Mutating an antibody against a Devosia plasmid stabilization protein

The target, a plasmid stabilization protein from Devosia or possibly one domain of it: MTVTISEEAQGDLESIAYFIGMDNPLRAASFVEELVAHCHTLVDHPLRYPLVPDFEERNLRRMPYRGYSVFYQVTGKDVAVIHILNDARDHRTILES

The starting antibody Fv, numbered sequentially along each chain: VH: EVQLVESGGGLVQPGGSLRLSCAASEFTVSDYAMSWVRQAPGKGLEWVSVIRKYDIINYADSVKGRFTISRDNSKNTLYLQMNSLRAEDTGVYYCARGLPFVLVYWGQGTLVTVSS VL: DIQMTQSPSSLSASVGDRVTITCQASQDIGKRLNWYQQKPGKAPKLLIFDASSLETGVPSRFSASGSGTDFTFTISSLQPEDIATYYCHQSSIRSSTFGQGTRLEIK

In silico complex, binder last:
Amino acid sequence: MTVTISEEAQGDLESIAYFIGMDNPLRAASFVEELVAHCHTLVDHPLRYPLVPDFEERNLRRMPYRGYSVFYQVTGKDVAVIHILNDARDHRTILES
Amino acid sequence: EVQLVESGGGLVQPGGSLRLSCAASEFTVSDYAMSWVRQAPGKGLEWVSVIRKYDIINYADSVKGRFTISRDNSKNTLYLQMNSLRAEDTGVYYCARGLPFVLVYWGQGTLVTVSS
Amino acid sequence: DIQMTQSPSSLSASVGDRVTITCQASQDIGKRLNWYQQKPGKAPKLLIFDASSLETGVPSRFSASGSGTDFTFTISSLQPEDIATYYCHQSSIRSSTFGQGTRLEIK
């Protein structure tokens, strides 16, 4: 069982760090580490979070964490984190692309 | 005291291979972001690669596909496998331990010379 | 990739002078910028992180400021032991870039 942070999700983490870091650089660094650590809890019971409405055929699931949504897929024993987005953003446009 | 000791540098011909080691003490290498930074003679610092917690790995474009960063937690050691070496890879190679966006502790460096 | 441009490339100053080095990023990097000192034959040493925060044990004559694309590093009163090359450094999750360095000498 592995959890992988995709290139796109790494870009999302950079954007989150930029946003938080404008006011609180230390918190930006610590929060990125929290998000990554939380993603890795998906090694246990990765199907516990629901499929995203309208994206069920893609096996896309959403794990919430402190105002952010972790979007991921489960394939066999592997978890791929596809996006990590602030809840206030329009996720549909990002997820469709 | 945190210590980082690089080794494995030397003289190698173009196209050759070399593996650098960075032995760490007073901390566990898997708990931190670990980086390689190089410096050609008389030139500035150039970031080479990072391995972060949970094996998030990235490389500078100049080494991508030729270099591989790794660590062995049982030996508490960071590695850089360098293949298809070129003259422009010549320099002192430093390992560094950091926080997510900053390099705090640096080793003394090990010299790699790529020359025919 | 983000490019970091330092100015000046080299600088000569007298003991007691105020020294200023600037660093310009090719795109907005927020406050994710660090400053390092490297003396000849030695490894780099972190002086300042997150644009303006002084690392433990670094003398208060060192300071820095900036955000976005423009950053400034200052030595308020140059000391003989400050002879070194100074580097700015940005780091993101996927990449990291150093400025080309500023070589500081005493007149």

Every structure described here, and every gain, loss or lack of change, is a computational estimate rather than a measurement.

Problem 1. What does heavy-chain P100I, in CDR-H3, do to the starting design?

Solution. It is computed to be unfavorable. Proline rests against target A29 and E33, while isoleucine keeps A29 and trades E33 for V32. The new hydrophobic contact may not make up for losing proline's compact shape and its restraint on the loop. The starting design remains the running best.

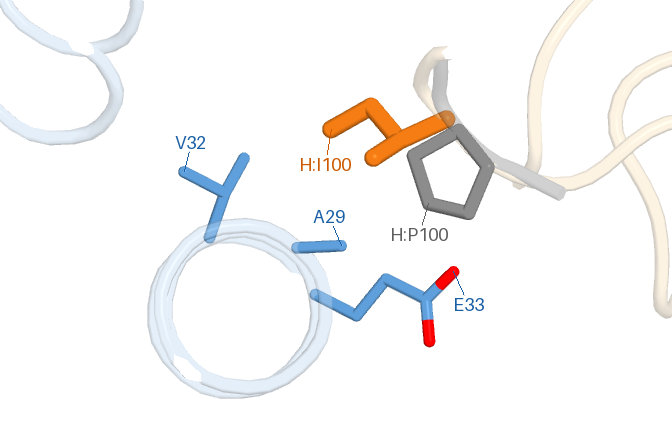
Heavy-chain P100I beside target A29, V32 and E33, with the old side chain gray, the new one orange and target residues blue. Here and below, any dashes link polar atoms that lie close in one sampled model; the text follows the consensus of the predictions, so the two can differ.

Problem 2. What if heavy-chain P100I is combined with light-chain E55Q, in CDR-L2?

Solution. The predicted loss is large. The antibody can no longer be placed reliably on the target. Since P100I alone costs less, E55Q appears to add to the damage, but light-chain E55 has no consistent target contact to explain why.

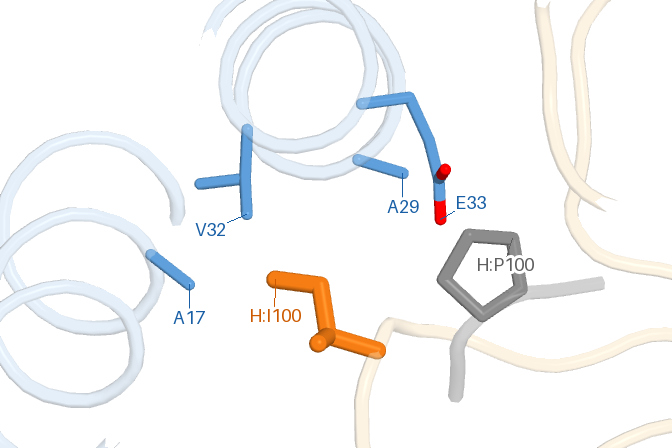
Heavy-chain P100I with target A17, A29, V32 and E33.

Problem 3. How does light-chain G30R, in CDR-L1, compare with the running best?

Solution. It ranks far worse. Glycine only grazes target Y18 and M22, and with arginine the binding geometry becomes uncertain. A long side chain may have no room here, or the loop may need glycine's backbone freedom.

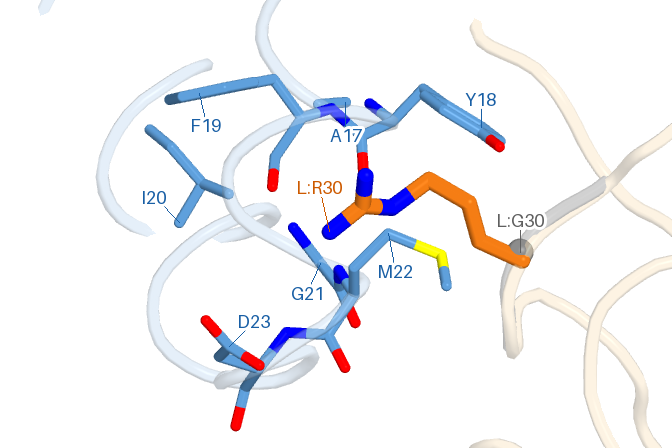
Light-chain G30R, laid onto the earlier design's pose, with target residues A17 through D23.

Problem 4. What is the effect of heavy-chain I56L, in CDR-H2?

Solution. It is expected to enhance affinity. Isoleucine lies against target I5 and V36, whereas leucine lies against target Q10. Light-chain I93 also loses its contact with target L13. Leucine branches farther from the backbone and may sit more comfortably here, although the contacts alone do not explain the gain. This design becomes the running best, and I56L is carried forward.

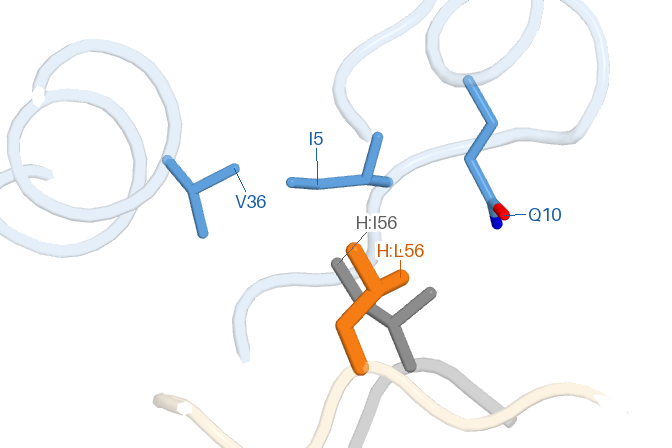
Heavy-chain I56L with target I5, Q10 and V36.

Problem 5. How does heavy-chain K53L, in CDR-H2, fare together with light-chain I93L, in CDR-L3?

Solution. The predicted effect is strongly negative, and no dependable complex emerges. In the running best, heavy-chain K53 brushes target E33 and V36. Light-chain I93 nestles against target Q10 and E14, and its backbone hydrogen-bonds to E14. One mutation removes a charge and the other reshapes a contact, and this design cannot separate their effects.

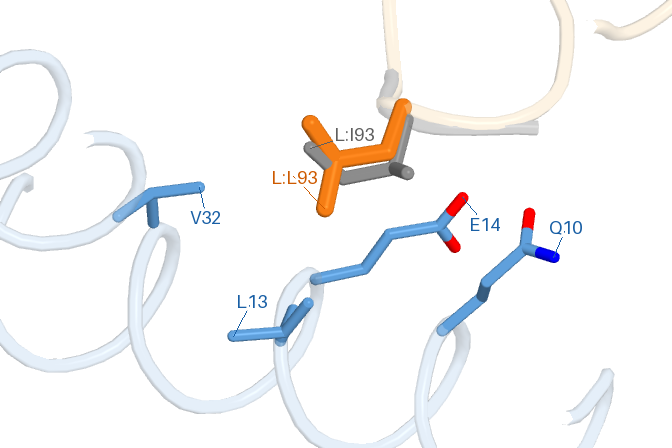
Light-chain I93L with target Q10, L13, E14 and V32.

Problem 6. What follows from light-chain K31R/R94K, in CDR-L1 and CDR-L3?

Solution. A large loss is predicted, with the antibody's position left unresolved. Light-chain K31 hydrogen-bonds to the backbone of target M22. Light-chain R94 forms salt bridges with target E7 and E14, rests against Q10 and E14, and hydrogen-bonds to the E7 backbone and, through its own backbone, to E14. Both mutations preserve charge, so reach or hydrogen-bond geometry probably matters at one or both positions.

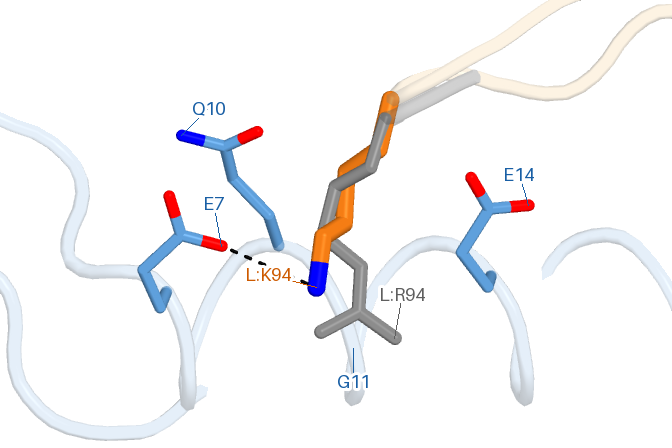
Light-chain R94K with target E7, Q10, G11 and E14.

Problem 7. How does heavy-chain L56I/P100V compare?

Solution. It ranks far worse and yields no trustworthy binding mode. The design gives up both the leucine against target Q10 and the proline against target A29 and E33. Reversing the earlier gain presumably costs something, and valine may share isoleucine's drawbacks at position 100, but its own contribution is not isolated.

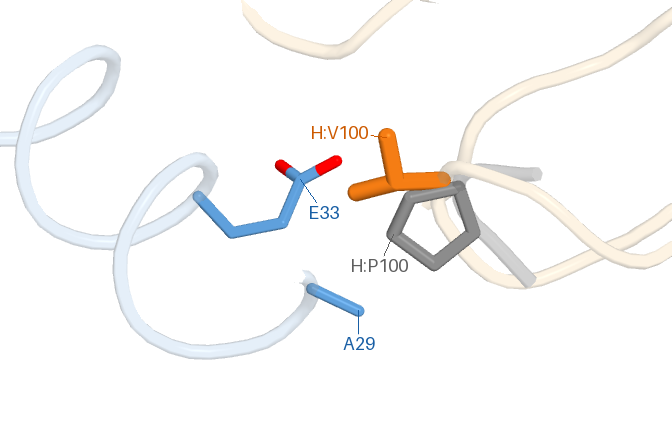
Heavy-chain P100V with target A29 and E33.

Problem 8. What does heavy-chain K53R do?

Solution. It is expected to reduce affinity. Lysine makes glancing contact with target E33 and V36, and arginine retains only a light touch on E33. The positive charge survives, so the broader guanidinium group may simply fit less well, though such faint contacts offer little explanation.

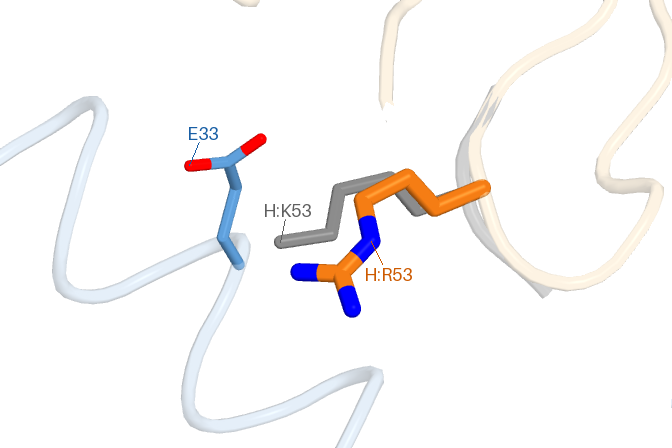
Heavy-chain K53R with target E33.

Problem 9. What happens with heavy-chain N58L, in CDR-H2, plus light-chain K31N?

Solution. The pair is computed to be highly unfavorable, and the modelled complex is unreliable. Heavy-chain N58 hydrogen-bonds to target Q10, which a leucine side chain cannot do. Asparagine at light-chain 31 may be too short to reach the target M22 backbone as lysine does. Either change could be responsible.

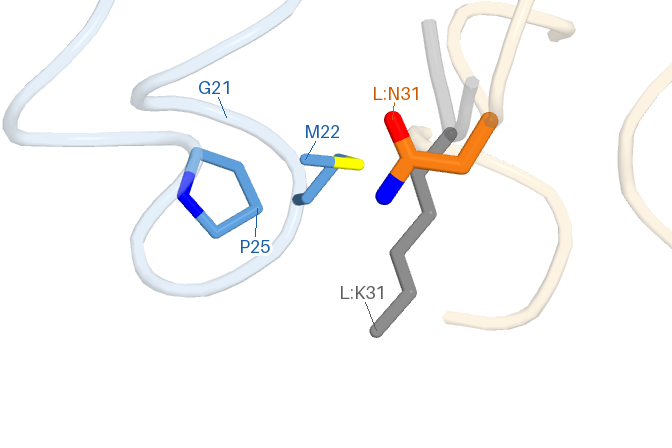
Light-chain K31N with target G21, M22 and P25.

Problem 10. What is the effect of heavy-chain K53A?

Solution. It brings a large predicted loss. Alanine removes the charge and most of the side chain that skims target E33 and V36, and the antibody no longer docks convincingly. Read with the milder cost of arginine, this suggests that a long, positive side chain helps near acidic E33, with lysine the better fit.

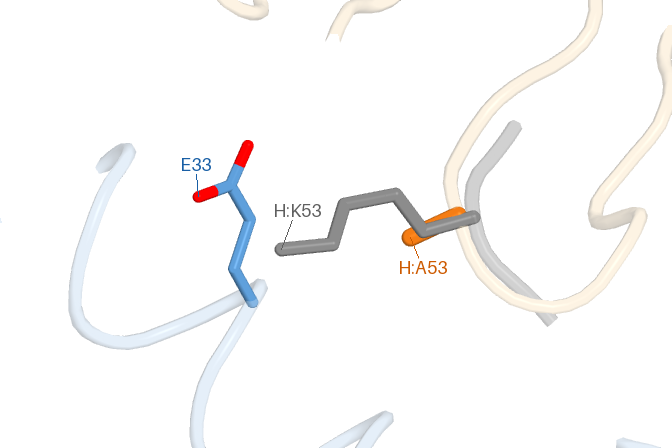
Heavy-chain K53A with target E33.

Problem 11. How does light-chain I93L fare alone?

Solution. It ranks far worse, with no well-defined placement on the target. Isoleucine's branch next to the backbone may fit against target Q10 and E14 while steadying the loop for its backbone hydrogen bond to E14. This mutation is enough to account for a large loss in Problem 5, so the effect of heavy-chain K53L remains unknown.

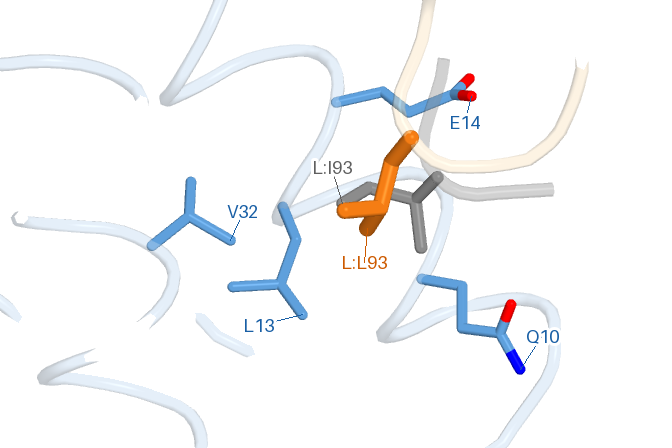
Light-chain I93L with target Q10, L13, E14 and V32.

Problem 12. What does heavy-chain F101L, in CDR-H3, do?

Solution. It is expected to reduce affinity sharply. Phenylalanine lies against target A17 and A29, and with leucine the arrangement of the complex is in doubt. Small alanines leave room on a helix surface, which a broad aromatic ring probably fills better than leucine can.

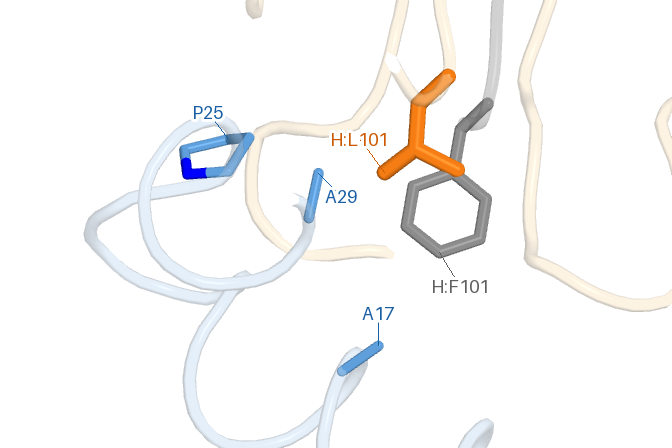
Heavy-chain F101L with target A17, P25 and A29.

Problem 13. How does light-chain K31Y/I93R compare?

Solution. The predicted effect is strongly negative, and the antibody finds no settled position. A bulky ring replaces the lysine that bonds to the target M22 backbone, and a long charged chain replaces the isoleucine against target Q10 and E14. Arginine might seem suited to E14, but any such benefit does not rescue the pair. Neither mutation can be blamed individually.

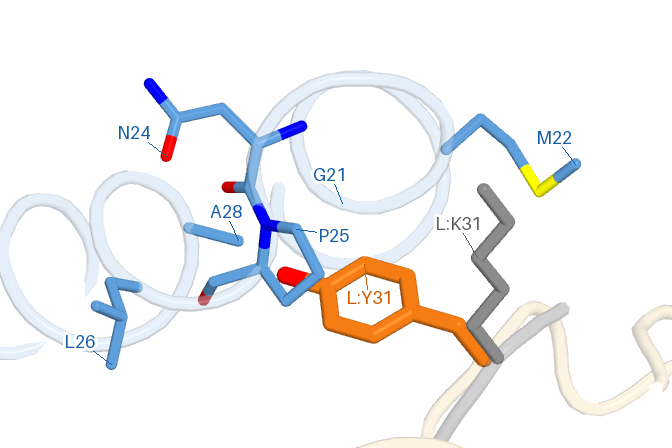
Light-chain K31Y, laid onto the earlier design's pose, with target G21, M22, N24, P25, L26 and A28.

Problem 14. What is the effect of heavy-chain L56I/V104A, in CDR-H2 and CDR-H3?

Solution. It is computed to be highly unfavorable. Heavy-chain residue 56 leaves target Q10 and returns to I5 and V36, and light-chain I93 regains target L13. Neither valine nor alanine at heavy-chain 104 touches the target consistently. Undoing I56L probably explains some of the loss, and V104A may add to it indirectly. The restored hydrophobic contacts do not make a better design.

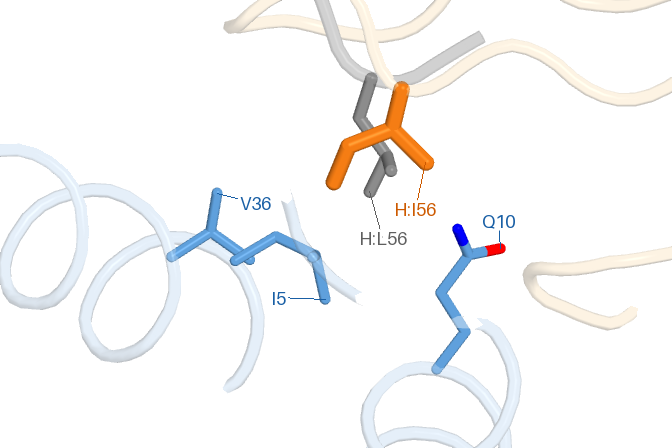
Heavy-chain L56I with target I5, Q10 and V36.

Problem 15. What follows from light-chain G30Y/I93P?

Solution. The design ranks far worse, and its orientation on the target is unclear. Tyrosine adds bulk where glycine just reaches target Y18 and M22. Proline replaces the side chain against target Q10 and E14, and it has no backbone NH to donate, which could disrupt the hydrogen bond to E14. Both are plausible causes.

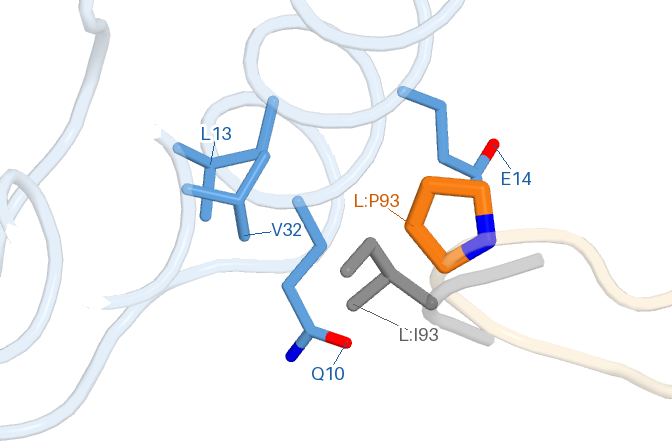
Light-chain I93P, laid onto the earlier design's pose, with target Q10, L13, E14 and V32.

Problem 16. What does heavy-chain Y54F, in CDR-H2, do?

Solution. The predicted effect is about neutral. Phenylalanine sits against target V36, A37 and H40 just as tyrosine does, suggesting that the ring does the work and the hydroxyl adds little. The running best keeps its tyrosine.

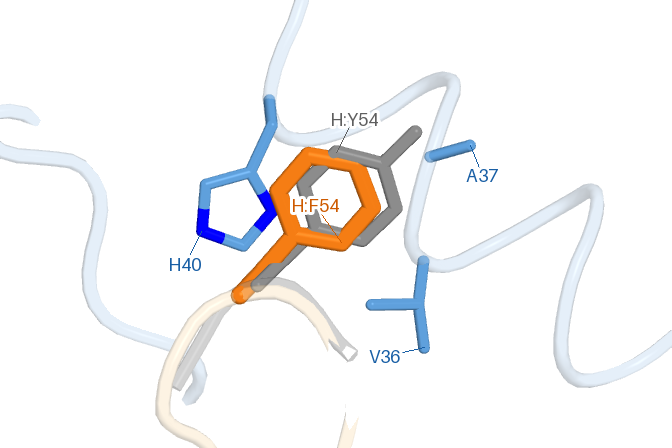
Heavy-chain Y54F with target V36, A37 and H40.

Problem 17. How does heavy-chain L103I/V104E, in CDR-H3, compare?

Solution. It gives a predicted gain. Neither position has a persistent target contact before or after, so the contacts do not explain the result. The pair might influence the shape of the loop that presents heavy-chain P100 and F101, but neither mutation can be credited alone. Both are carried forward in the new running best.

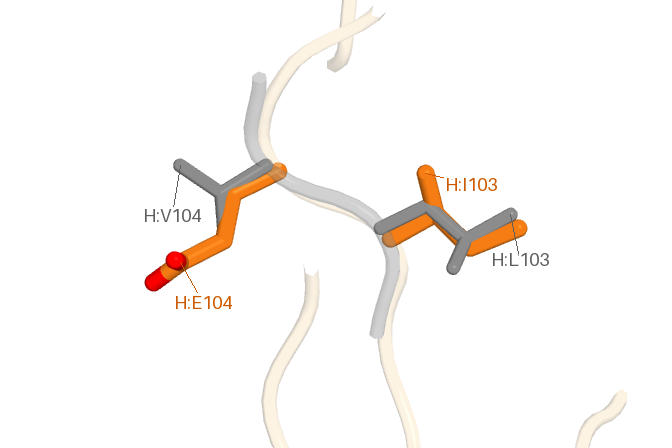
Heavy-chain L103I/V104E, with no target residue close enough to be drawn.

Problem 18. What is the effect of light-chain R94N?

Solution. It is expected to reduce affinity greatly, and the binding mode becomes uncertain. Arginine forms salt bridges with target E7 and E14 and lies along Q10 and E14, with its backbone also bonding to E14. Short, neutral asparagine cannot form those salt bridges, which probably removes an important anchor. The running best is unchanged.

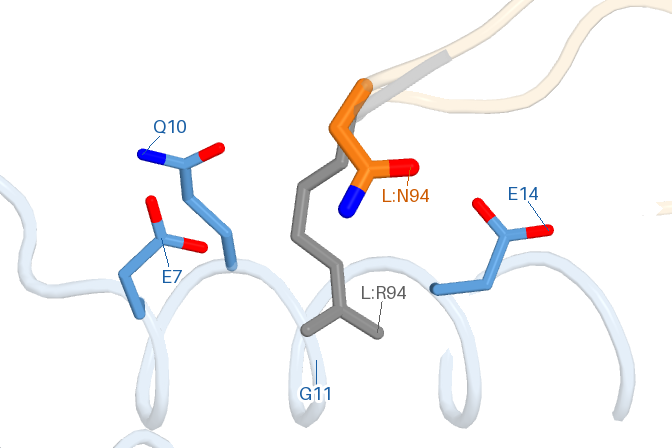
Light-chain R94N with target E7, Q10, G11 and E14.

The best design overall is that of Problem 17, which carries heavy-chain I56L/L103I/V104E, ranks far better than the start and has a confidently predicted interface: VH: EVQLVESGGGLVQPGGSLRLSCAASEFTVSDYAMSWVRQAPGKGLEWVSVIRKYDLINYADSVKGRFTISRDNSKNTLYLQMNSLRAEDTGVYYCARGLPFVIEYWGQGTLVTVSS VL: DIQMTQSPSSLSASVGDRVTITCQASQDIGKRLNWYQQKPGKAPKLLIFDASSLETGVPSRFSASGSGTDFTFTISSLQPEDIATYYCHQSSIRSSTFGQGTRLEIK

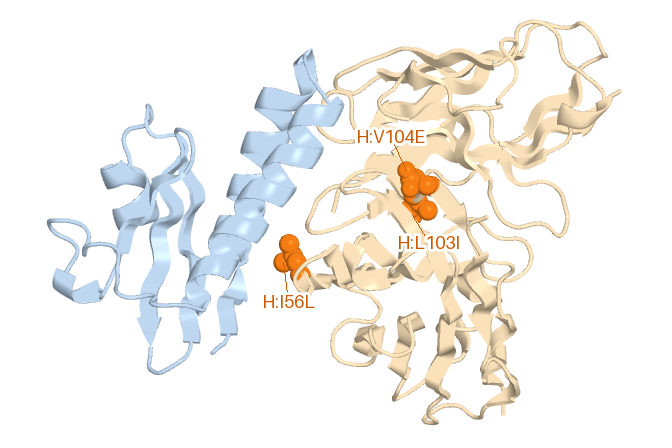
The whole final complex, with the target pale blue, the antibody pale orange and the side chains that differ from the start as orange spheres.

On this helical target surface, the predictions favor light-chain R94 to pair with acidic E7 and E14, and light-chain I93 against Q10 and E14. The modelled interface also has hydrogen bonds from light-chain S92 to target E14, light-chain D28 to target Y18, light-chain K31 to the target M22 backbone and heavy-chain N58 to target Q10, with light-chain D50 against target P25. None of these last five positions is tested alone.

In the heavy chain, the predictions favor F101 over target A17 and A29, P100 against target A29 and E33, and L56 beside target Q10. Either tyrosine or phenylalanine at heavy-chain 54 suits target V36, A37 and H40. Heavy-chain I103 and E104 are favored as a pair, away from the target.

The predictions argue against a large side chain in place of light-chain G30 and against replacing heavy-chain K53, however slight their contacts look. They also disfavor removing the charge at light-chain 94 or the ring at heavy-chain 101. Even similar residues need testing, since leucine in place of isoleucine is a predicted gain at heavy-chain 56 and a large predicted loss at light-chain 93.